# Fitting a minibinder to an ester cyclase

The surface covered by this 82-residue minibinder, on an ester cyclase from Nitrososphaerota, has two parts. One is a sheet of largely hydrophobic side chains bordered by charged ones. The other is a neighboring patch of helices and loops that mixes aromatic, aliphatic and charged residues. Nothing here is measured in a lab: structures and outcomes alike are computed.

Target sequence: MFMSAQQQAGERNVEIVRRSIQALNTGDVTKASEFMHPNYFNHESQASPERAKLRGPEEFIDTVRKLRAAFSDLHYEEQESIASNDRVVSIMLVTGRHTGDFFGIPPTGHSFSYRAAHIVRIADGKIIEHQAIRDDLRFMMQLGVIGAASPQYEPIFNAWKGMMSKGK

Starting binder: MKLPVSEEKFDELMIYLLKKLIRYLKEFREGKGDKVSPISYSFAREQARDVLQFFEKAEKKGYKISKEVKELAAELEELAKQ

Predicted structure:
């Protein structure tokens, strides 16, 4: 089977993204610098002043560790990936259980299953930029933000509101 | 669908959801091609429809809905039709 050079480059870019997904699913970030660019920029981490200073593999390692500390049984299942030019877009089914601190939001104990579109740019054979569009309505309903008028859940809702007011 | 949030928290939630999707769809319309593709655009439009349906259900249940939320919902509806 013969593929065009453009198709081959696209398949290589998808495989690079899959390495990052494997790190998210296993917690093994020991080879992060092999697939994360030194200048890697994550749009999703910019609401936190401390995390907004992080670049490159350091930011990715921090993200993997924080997500896996917040969510038990965390798993990203690739449902569809398309590469075009230097971009990869992947639709992921994300599952887990909220058993730890999630960026200041205390654990709710709820399981979740939601879809997200992850938009990744590749430069020099490494991931250099990331943005996501998440099914936030479903995620918040599953965590109990919707329907959670009790004092137990107010800190969760307020923390989430604070993120919105910073323009993210 | 049951909407068990308070009216005040409902507005705050809707503002967050609406603004996020509006921003993305505007960026797509502005031709920022490095960030967009057909599947991510299609996904964002699906999320927009879900959020707008949630808004419609809240309105039918008689929740007080701010002018800001109504204006954002109308803007999102127009962007999602494109």
């Amino acid at each position: 089977m013969f593929m065009s050079a453009q198709q081959q480059a696209g398949e290589r870019n998808v495989e690079i993204v899959r390495r990052s997904i494997q790190a998210l699913n296993t917690g093994d970030v020991t080879k992060a610098s092999e697939f994360m660019h030194p200048n890697y920029f994550n749009h999703e981490s910019q609401a936190s002043p401390e995390r907004a200073k992080l670049r490159g593999p350091e930011e990715f390692i921090d993200t993997v560790r924080k997500l896996r500390a917040a969510f038990s049984d965390l798993h990203y299942e690739e449902q569809e990936s398309i590469a075009s030019n230097d971009r990869v877009v992947s639709i992921m089914l994300v599952t887990g259980r909220h058993t730890g601190d999630f960026f200041g939001i205390p654990p709710t104990g709820h399981s979740f299953s939601y879809r997200a579109a992850h938009i990744v740019r590749i430069a020099d054979g490494k991931i250099i930029e990331h943005q996501a569009i998440r099914d936030d309505l479903r995620f918040m309903m599953q965590l109990g933000v919707i329907g959670a008028a009790s004092p137990q859940y107010e800190p969760i809702f307020n923390a989430w509101k604070g993120m919105m007011s910073k323009g993210k | 669908m049951k909407l068990p949030v308070s009216e005040e928290k409902f507005d705050e939630l809707m503002i967050y959801l609406l603004k996020k999707l509006i921003r993305y769809l505007k960026e797509f319309r502005e031709g920022k091609g490095d960030k967009v593709s057909p599947i991510s655009y299609s996904f964002a439009r699906e999320q927009a429809r879900d959020v707008l349906q949630f808004f419609e259900k809240a309105e039918k249940k008689g929740y007080k809905i701010s002018k800001e939320v109504k204006e954002l919902a109308a803007e999102l509806e127009e962007l999602a039709k494109q």

The binder's second helix lies across the sheet, while its first helix and N-terminal loop reach the helical patch. Each mutant makes one substitution in the template, meaning the best design so far, and is judged against it.

## The second helix and the loop before it

What happens when we change binder Phe43 to Val, in the second helix? The substitution is computed to be unfavorable. The phenyl ring rests against target Ile91, Arg115, Ala116, Ala117 and Ile133, whereas valine reaches only Ala117. The binder also shifts, and its Lys9 loses a salt bridge to target Glu154. Valine is probably too small to cover this stretch of sheet.

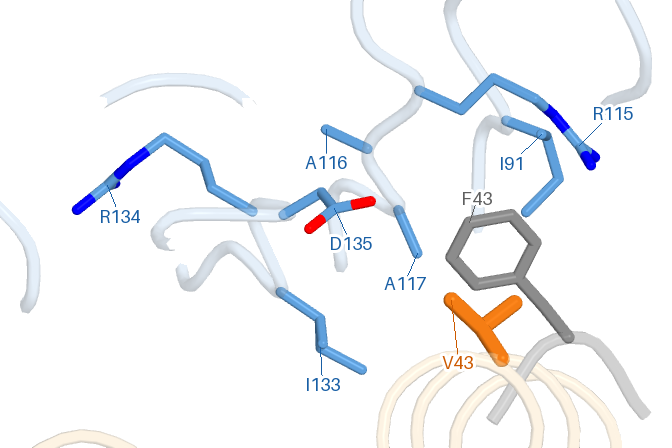
Phe43 to Val, with the old side chain gray, the new one orange and target residues blue, including Ile91, Ala117 and Ile133. Each close-up shows one of several predicted models, with close polar atoms joined by dashes; the text counts only contacts that most of the models share.

How about Val51 to Leu, farther along the same helix? This is computed to be neutral, and the template keeps valine. Valine only grazes target Leu137, and leucine only grazes Leu137 and Trp160. The pose moves and sheds some first-helix contacts, yet the position appears to tolerate either aliphatic side chain.

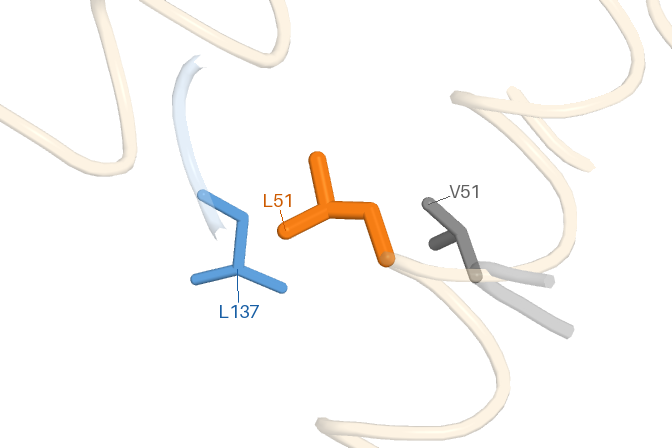
Val51 to Leu, beside target Leu137.

What does Lys35 to Phe do at the start of the second helix? The mutant is computed to be unfavorable. Lysine brushes target Arg87 and Ile119, and the ring settles against Ile119, but far away binder Glu12 stops packing against target Lys161. These contacts give no clear explanation, though they show that an added hydrophobic contact need not help.

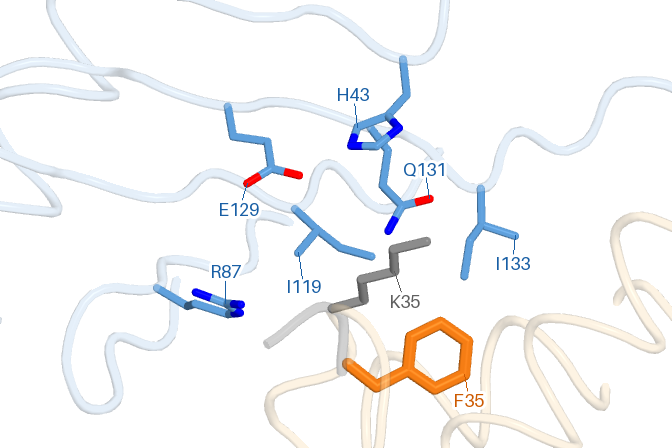
Lys35 to Phe, with target residues including Arg87, Ile119 and Ile133.

One turn along, what comes of Ile39 to Tyr? It is computed to be unfavorable. Isoleucine sits against target Glu80, Ile82, Val89 and Ile91. Tyrosine keeps Glu80 and Ile82 but gives up Val89 and Ile91, which suggests that a branched aliphatic group fits these strands better than a long, flat ring with a polar tip.

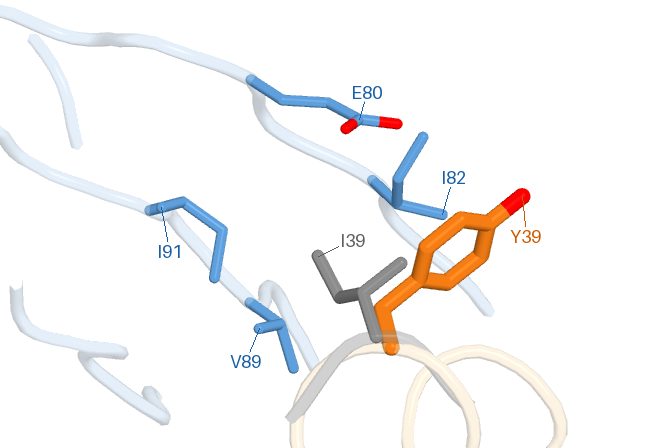
Ile39 to Tyr, with target Glu80, Ile82, Val89 and Ile91.

Back in the middle of the helix, how does Phe43 to Thr fare? This substitution is computed to be strongly unfavorable. The binder can no longer be placed reliably, so there are no new contacts to read. Threonine is about the size of valine but carries a hydroxyl, so it plausibly forfeits the ring's packing and also brings polarity to target Ile91, Ala117 and Ile133.

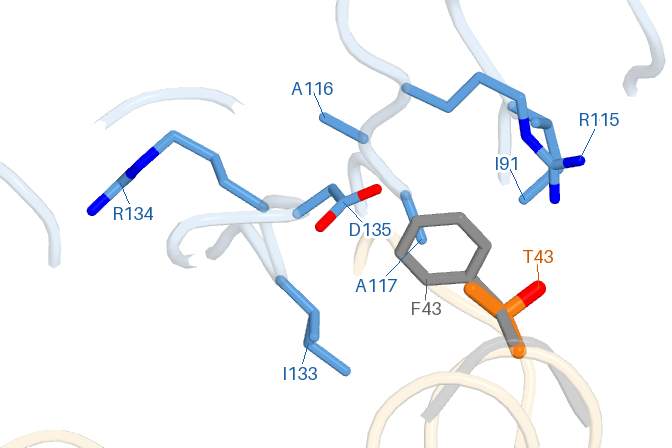
Phe43 to Thr, with the mutant laid onto the template's pose near target Ile91, Arg115, Ala117 and Ile133.

And if we change Ile39 to Ala? The effect is computed to be unfavorable. Of isoleucine's partners on the sheet, alanine retains only a faint touch of target Ile82. The binder shifts, breaking the salt bridge from its Glu12 to target Lys161. Taken with the tyrosine mutant, this suggests that position 39 needs both enough bulk and a suitable shape.

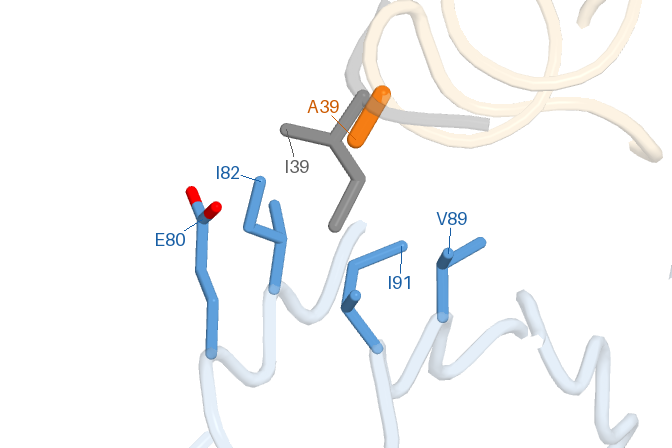
Ile39 to Ala, with target Glu80, Ile82, Val89 and Ile91.

What of Asp34 to Tyr, in the loop between the helices? Tyrosine here is computed to be unfavorable. Aspartate forms a salt bridge with target Arg87, although it also lies near the like-charged target Asp86. Tyrosine still leans on Arg87 but cannot pair with its charge, and the pose moves. Losing the carboxylate is a likely cost.

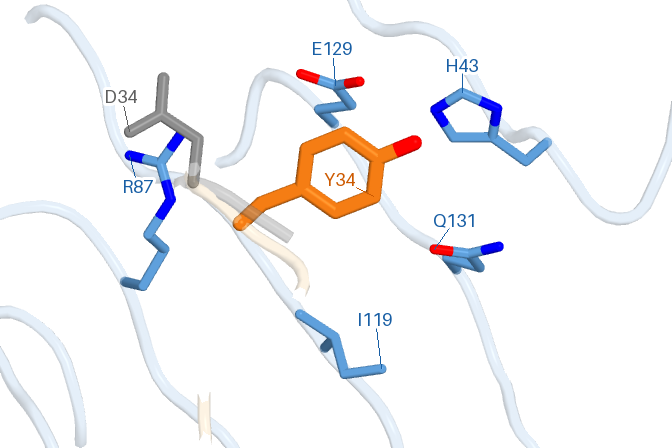
Asp34 to Tyr, with target residues including Arg87, Ile119 and Gln131.

## Along the two helices

Does Arg23 to Lys, in the binder's first helix, make a difference? It is computed to have essentially no effect, and arginine stays. Neither side chain holds a lasting contact with the target, and both are positive, so the interface has little reason to respond.

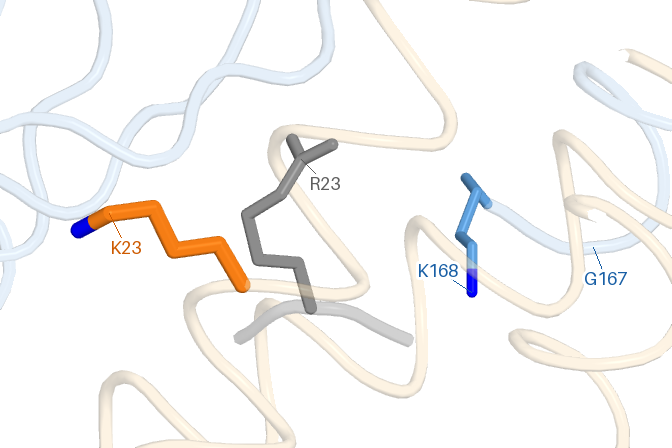
Arg23 to Lys, with target Gly167 and Lys168.

What would you expect from Ala44 to Ser, in the second helix? The mutant is computed to be strongly unfavorable. Alanine makes only glancing contact with target Ile133, yet with serine no dependable pose emerges. So light a contact hardly explains the result. A hydroxyl may be poorly accommodated beside a hydrophobic surface, or serine's lower helix propensity may unsettle the binder.

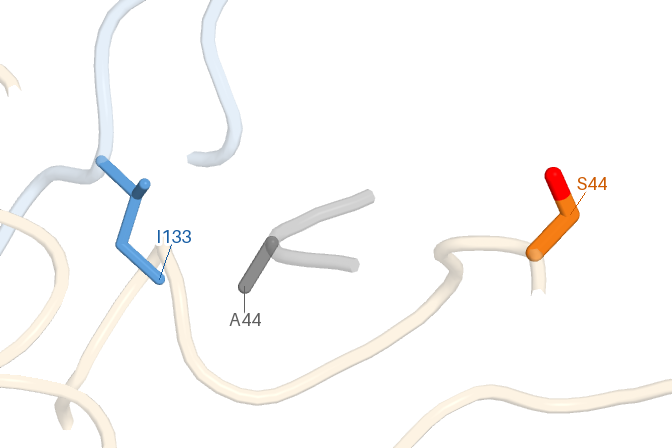
Ala44 to Ser, with the mutant laid onto the template's pose beside target Ile133.

A turn earlier, how is Ser40 to Asp received? It too is computed to be strongly unfavorable. Serine fits against target Val89 and Ile119, while the aspartate mutant has no trustworthy placement. A reasonable inference is that a larger, charged group would have to shed its water against hydrophobic side chains that offer nothing in return.

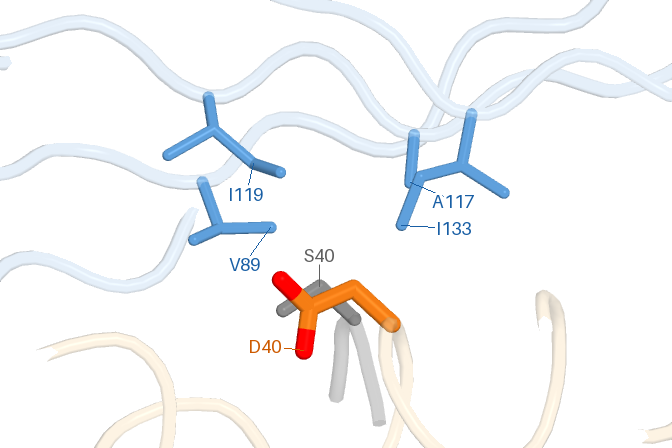
Ser40 to Asp, with target Val89, Ala117, Ile119 and Ile133.

What follows from Glu12 to Asp, in the first helix? This substitution is computed to be favorable, and it enters the template. Like glutamate, aspartate lies against target Lys161 and forms a salt bridge with it, but it also meets target Phe157. Binder Tyr16 gains contact with target Met140 as well. The shorter side chain may let the helix sit more snugly while preserving the charge pair.

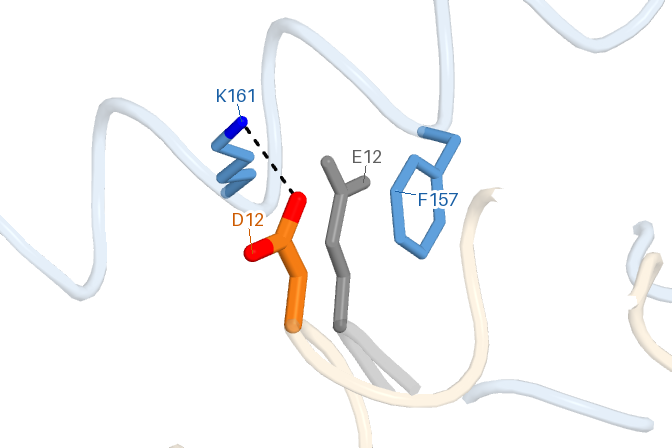
Glu12 to Asp, with target Phe157 and Lys161.

## The loops at the rim

With Asp12 in place, what does Asp34 to His do in the connecting loop? Histidine is computed to be unfavorable. In this template the aspartate only skims target Ser84 and Asn85, whereas histidine touches target Gln131 and hydrogen-bonds to it. The contacts therefore do not account for the outcome. Both replacements at position 34 remove a negative charge, which may matter even without a steady salt bridge.

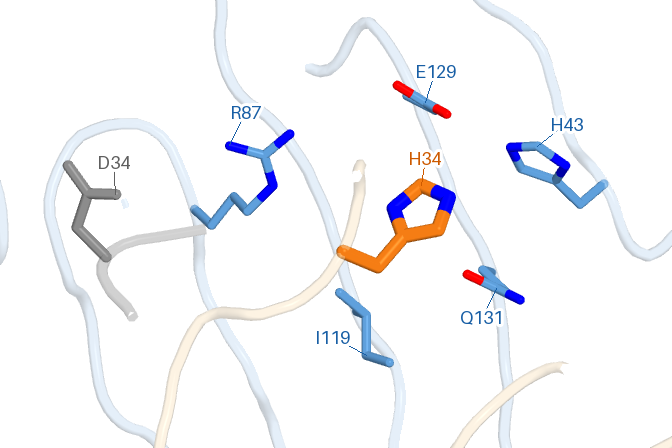
Asp34 to His, with the template laid onto the new pose near target Arg87, Glu129 and Gln131.

How does the N-terminal loop respond to Pro4 to Asn? The change is computed to be favorable, so the template now carries both Asn4 and Asp12. Proline in the preceding template lies against target Met141, while asparagine lies against target Ala149. Binder Val5 also picks up target Tyr153, and binder Val51 picks up target Leu137. Releasing proline's backbone constraint may allow better hydrophobic packing elsewhere.

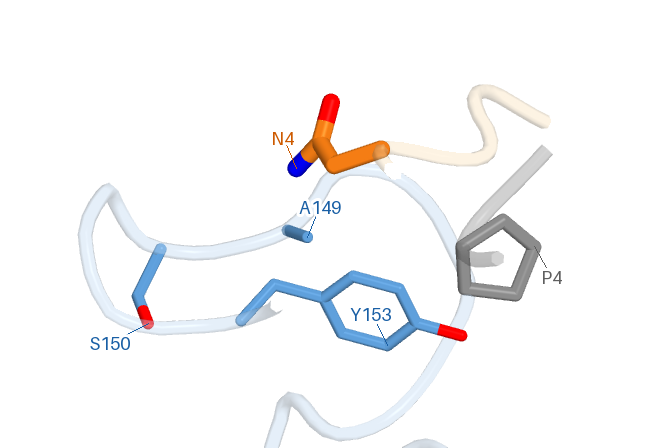
Pro4 to Asn, with the earlier binder laid onto the new pose near target Ala149, Ser150 and Tyr153.

## Polar groups at the sheet

What happens with Tyr24 to Phe, late in the first helix? This is computed to be strongly unfavorable. Tyrosine rests on target Ile133 and hydrogen-bonds to the backbone of target Ala132. Phenylalanine contacts Ile133 and Ile119 but cannot make that bond. Binder Glu27 also loses its hydrogen bond to target Gln131, and binder Phe28 comes off Ile119 and Ile133. The hydroxyl seems to hold this end of the helix in register.

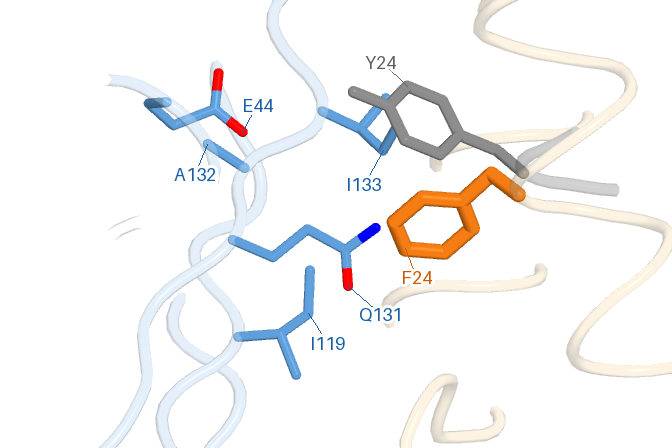
Tyr24 to Phe, with target residues including Ile119, Gln131, Ala132 and Ile133.

And Ser37 to Asn, early in the second helix? The mutant is computed to be strongly unfavorable. Serine hydrogen-bonds to target Arg87, whereas asparagine merely brushes target Val89 and Ile119. Some packing appears elsewhere, but binder Glu27 loses target Gln131 and binder Phe28 loses Ile119. Both residues are polar, so serine's short reach and geometry are probably what suit the site.

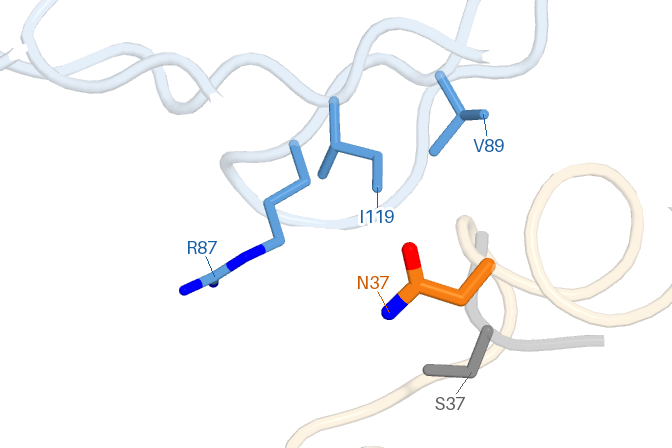
Ser37 to Asn, with target Arg87, Val89 and Ile119.

## The N-terminal end

What is the effect of Asp11 to Asn, in the first helix? It is computed to be unfavorable. Neither residue keeps contact with the target, yet binder Asp34 and Ser37 lose their salt bridge and hydrogen bond to target Arg87, and binder Val5 leaves target Tyr153. No local contact explains this, although removing a charge could act indirectly.

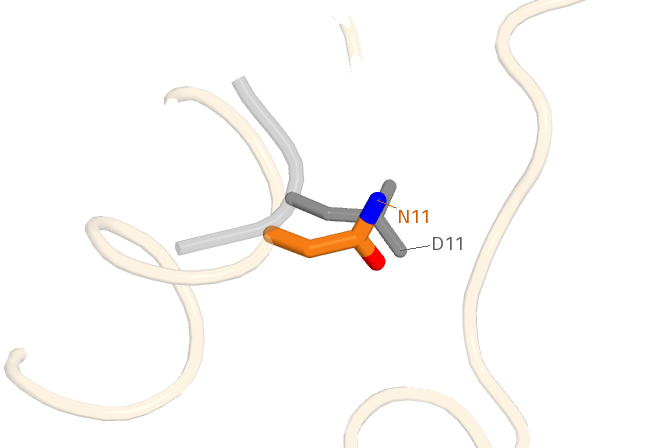
Asp11 to Asn, with no target residue close enough to be drawn.

How about Leu3 to Phe, in the N-terminal loop? The substitution is computed to be unfavorable. Leucine lightly touches target Ile146 and Gly147, while phenylalanine finds no stable partner. Binder Asp12 gains contact with target Phe157, but binder Phe54 loses target Ile146. The larger ring may disturb this corner without adding packing of its own.

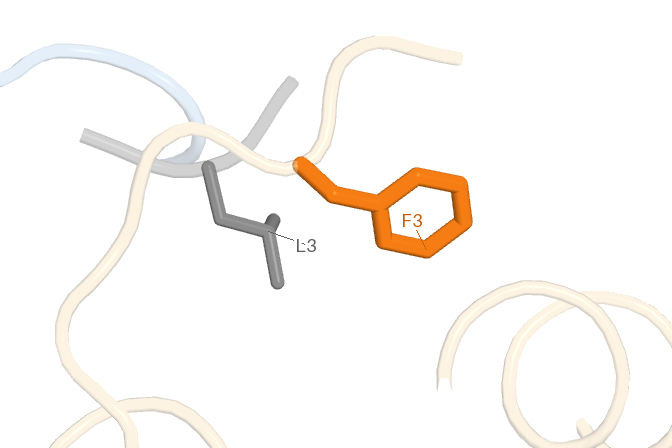
Leu3 to Phe, with the template laid onto the new pose and no target residue near enough to be drawn.

## The interface as a whole

The best design carries Glu12 to Asp and Pro4 to Asn. It is computed to be far more favorable than the starting binder, and its interface is predicted with confidence.

Final binder: MKLNVSEEKFDDLMIYLLKKLIRYLKEFREGKGDKVSPISYSFAREQARDVLQFFEKAEKKGYKISKEVKELAAELEELAKQ

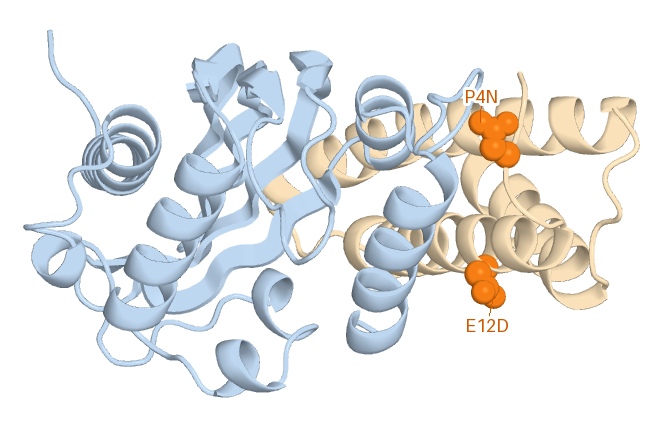
The final complex, with the target pale blue, the binder pale orange, and the substituted Asn4 and Asp12 side chains as orange spheres.

So what does this target want from a binder? On the sheet, the predictions favor fitted hydrophobic side chains: a large ring at binder position 43, over target Ile91, Ala117 and Ile133, and a branched aliphatic group at 39, against target Ile82 and Val89. Beside them they favor the small Ser40 and Ala44. Around that core they favor well-placed polar groups, with binder Tyr24 bonding to the backbone of target Ala132, and binder Ser37 and Asp34 engaging target Arg87.

On the helical patch, the predictions favor a short acidic residue at binder position 12, facing target Lys161, and asparagine over proline at position 4. Binder Lys9, Leu13, Tyr16 and Lys20 also support this side of the modelled interface, although no mutant tests them.

The predictions weigh most heavily against threonine at 43, aspartate at 40, serine at 44, asparagine at 37 and loss of the Tyr24 hydroxyl. They also disfavor shrinking the hydrophobic side chains at 39 and 43, removing the acids at 11 and 34, and placing aromatic rings at 3, 34, 35 or 39.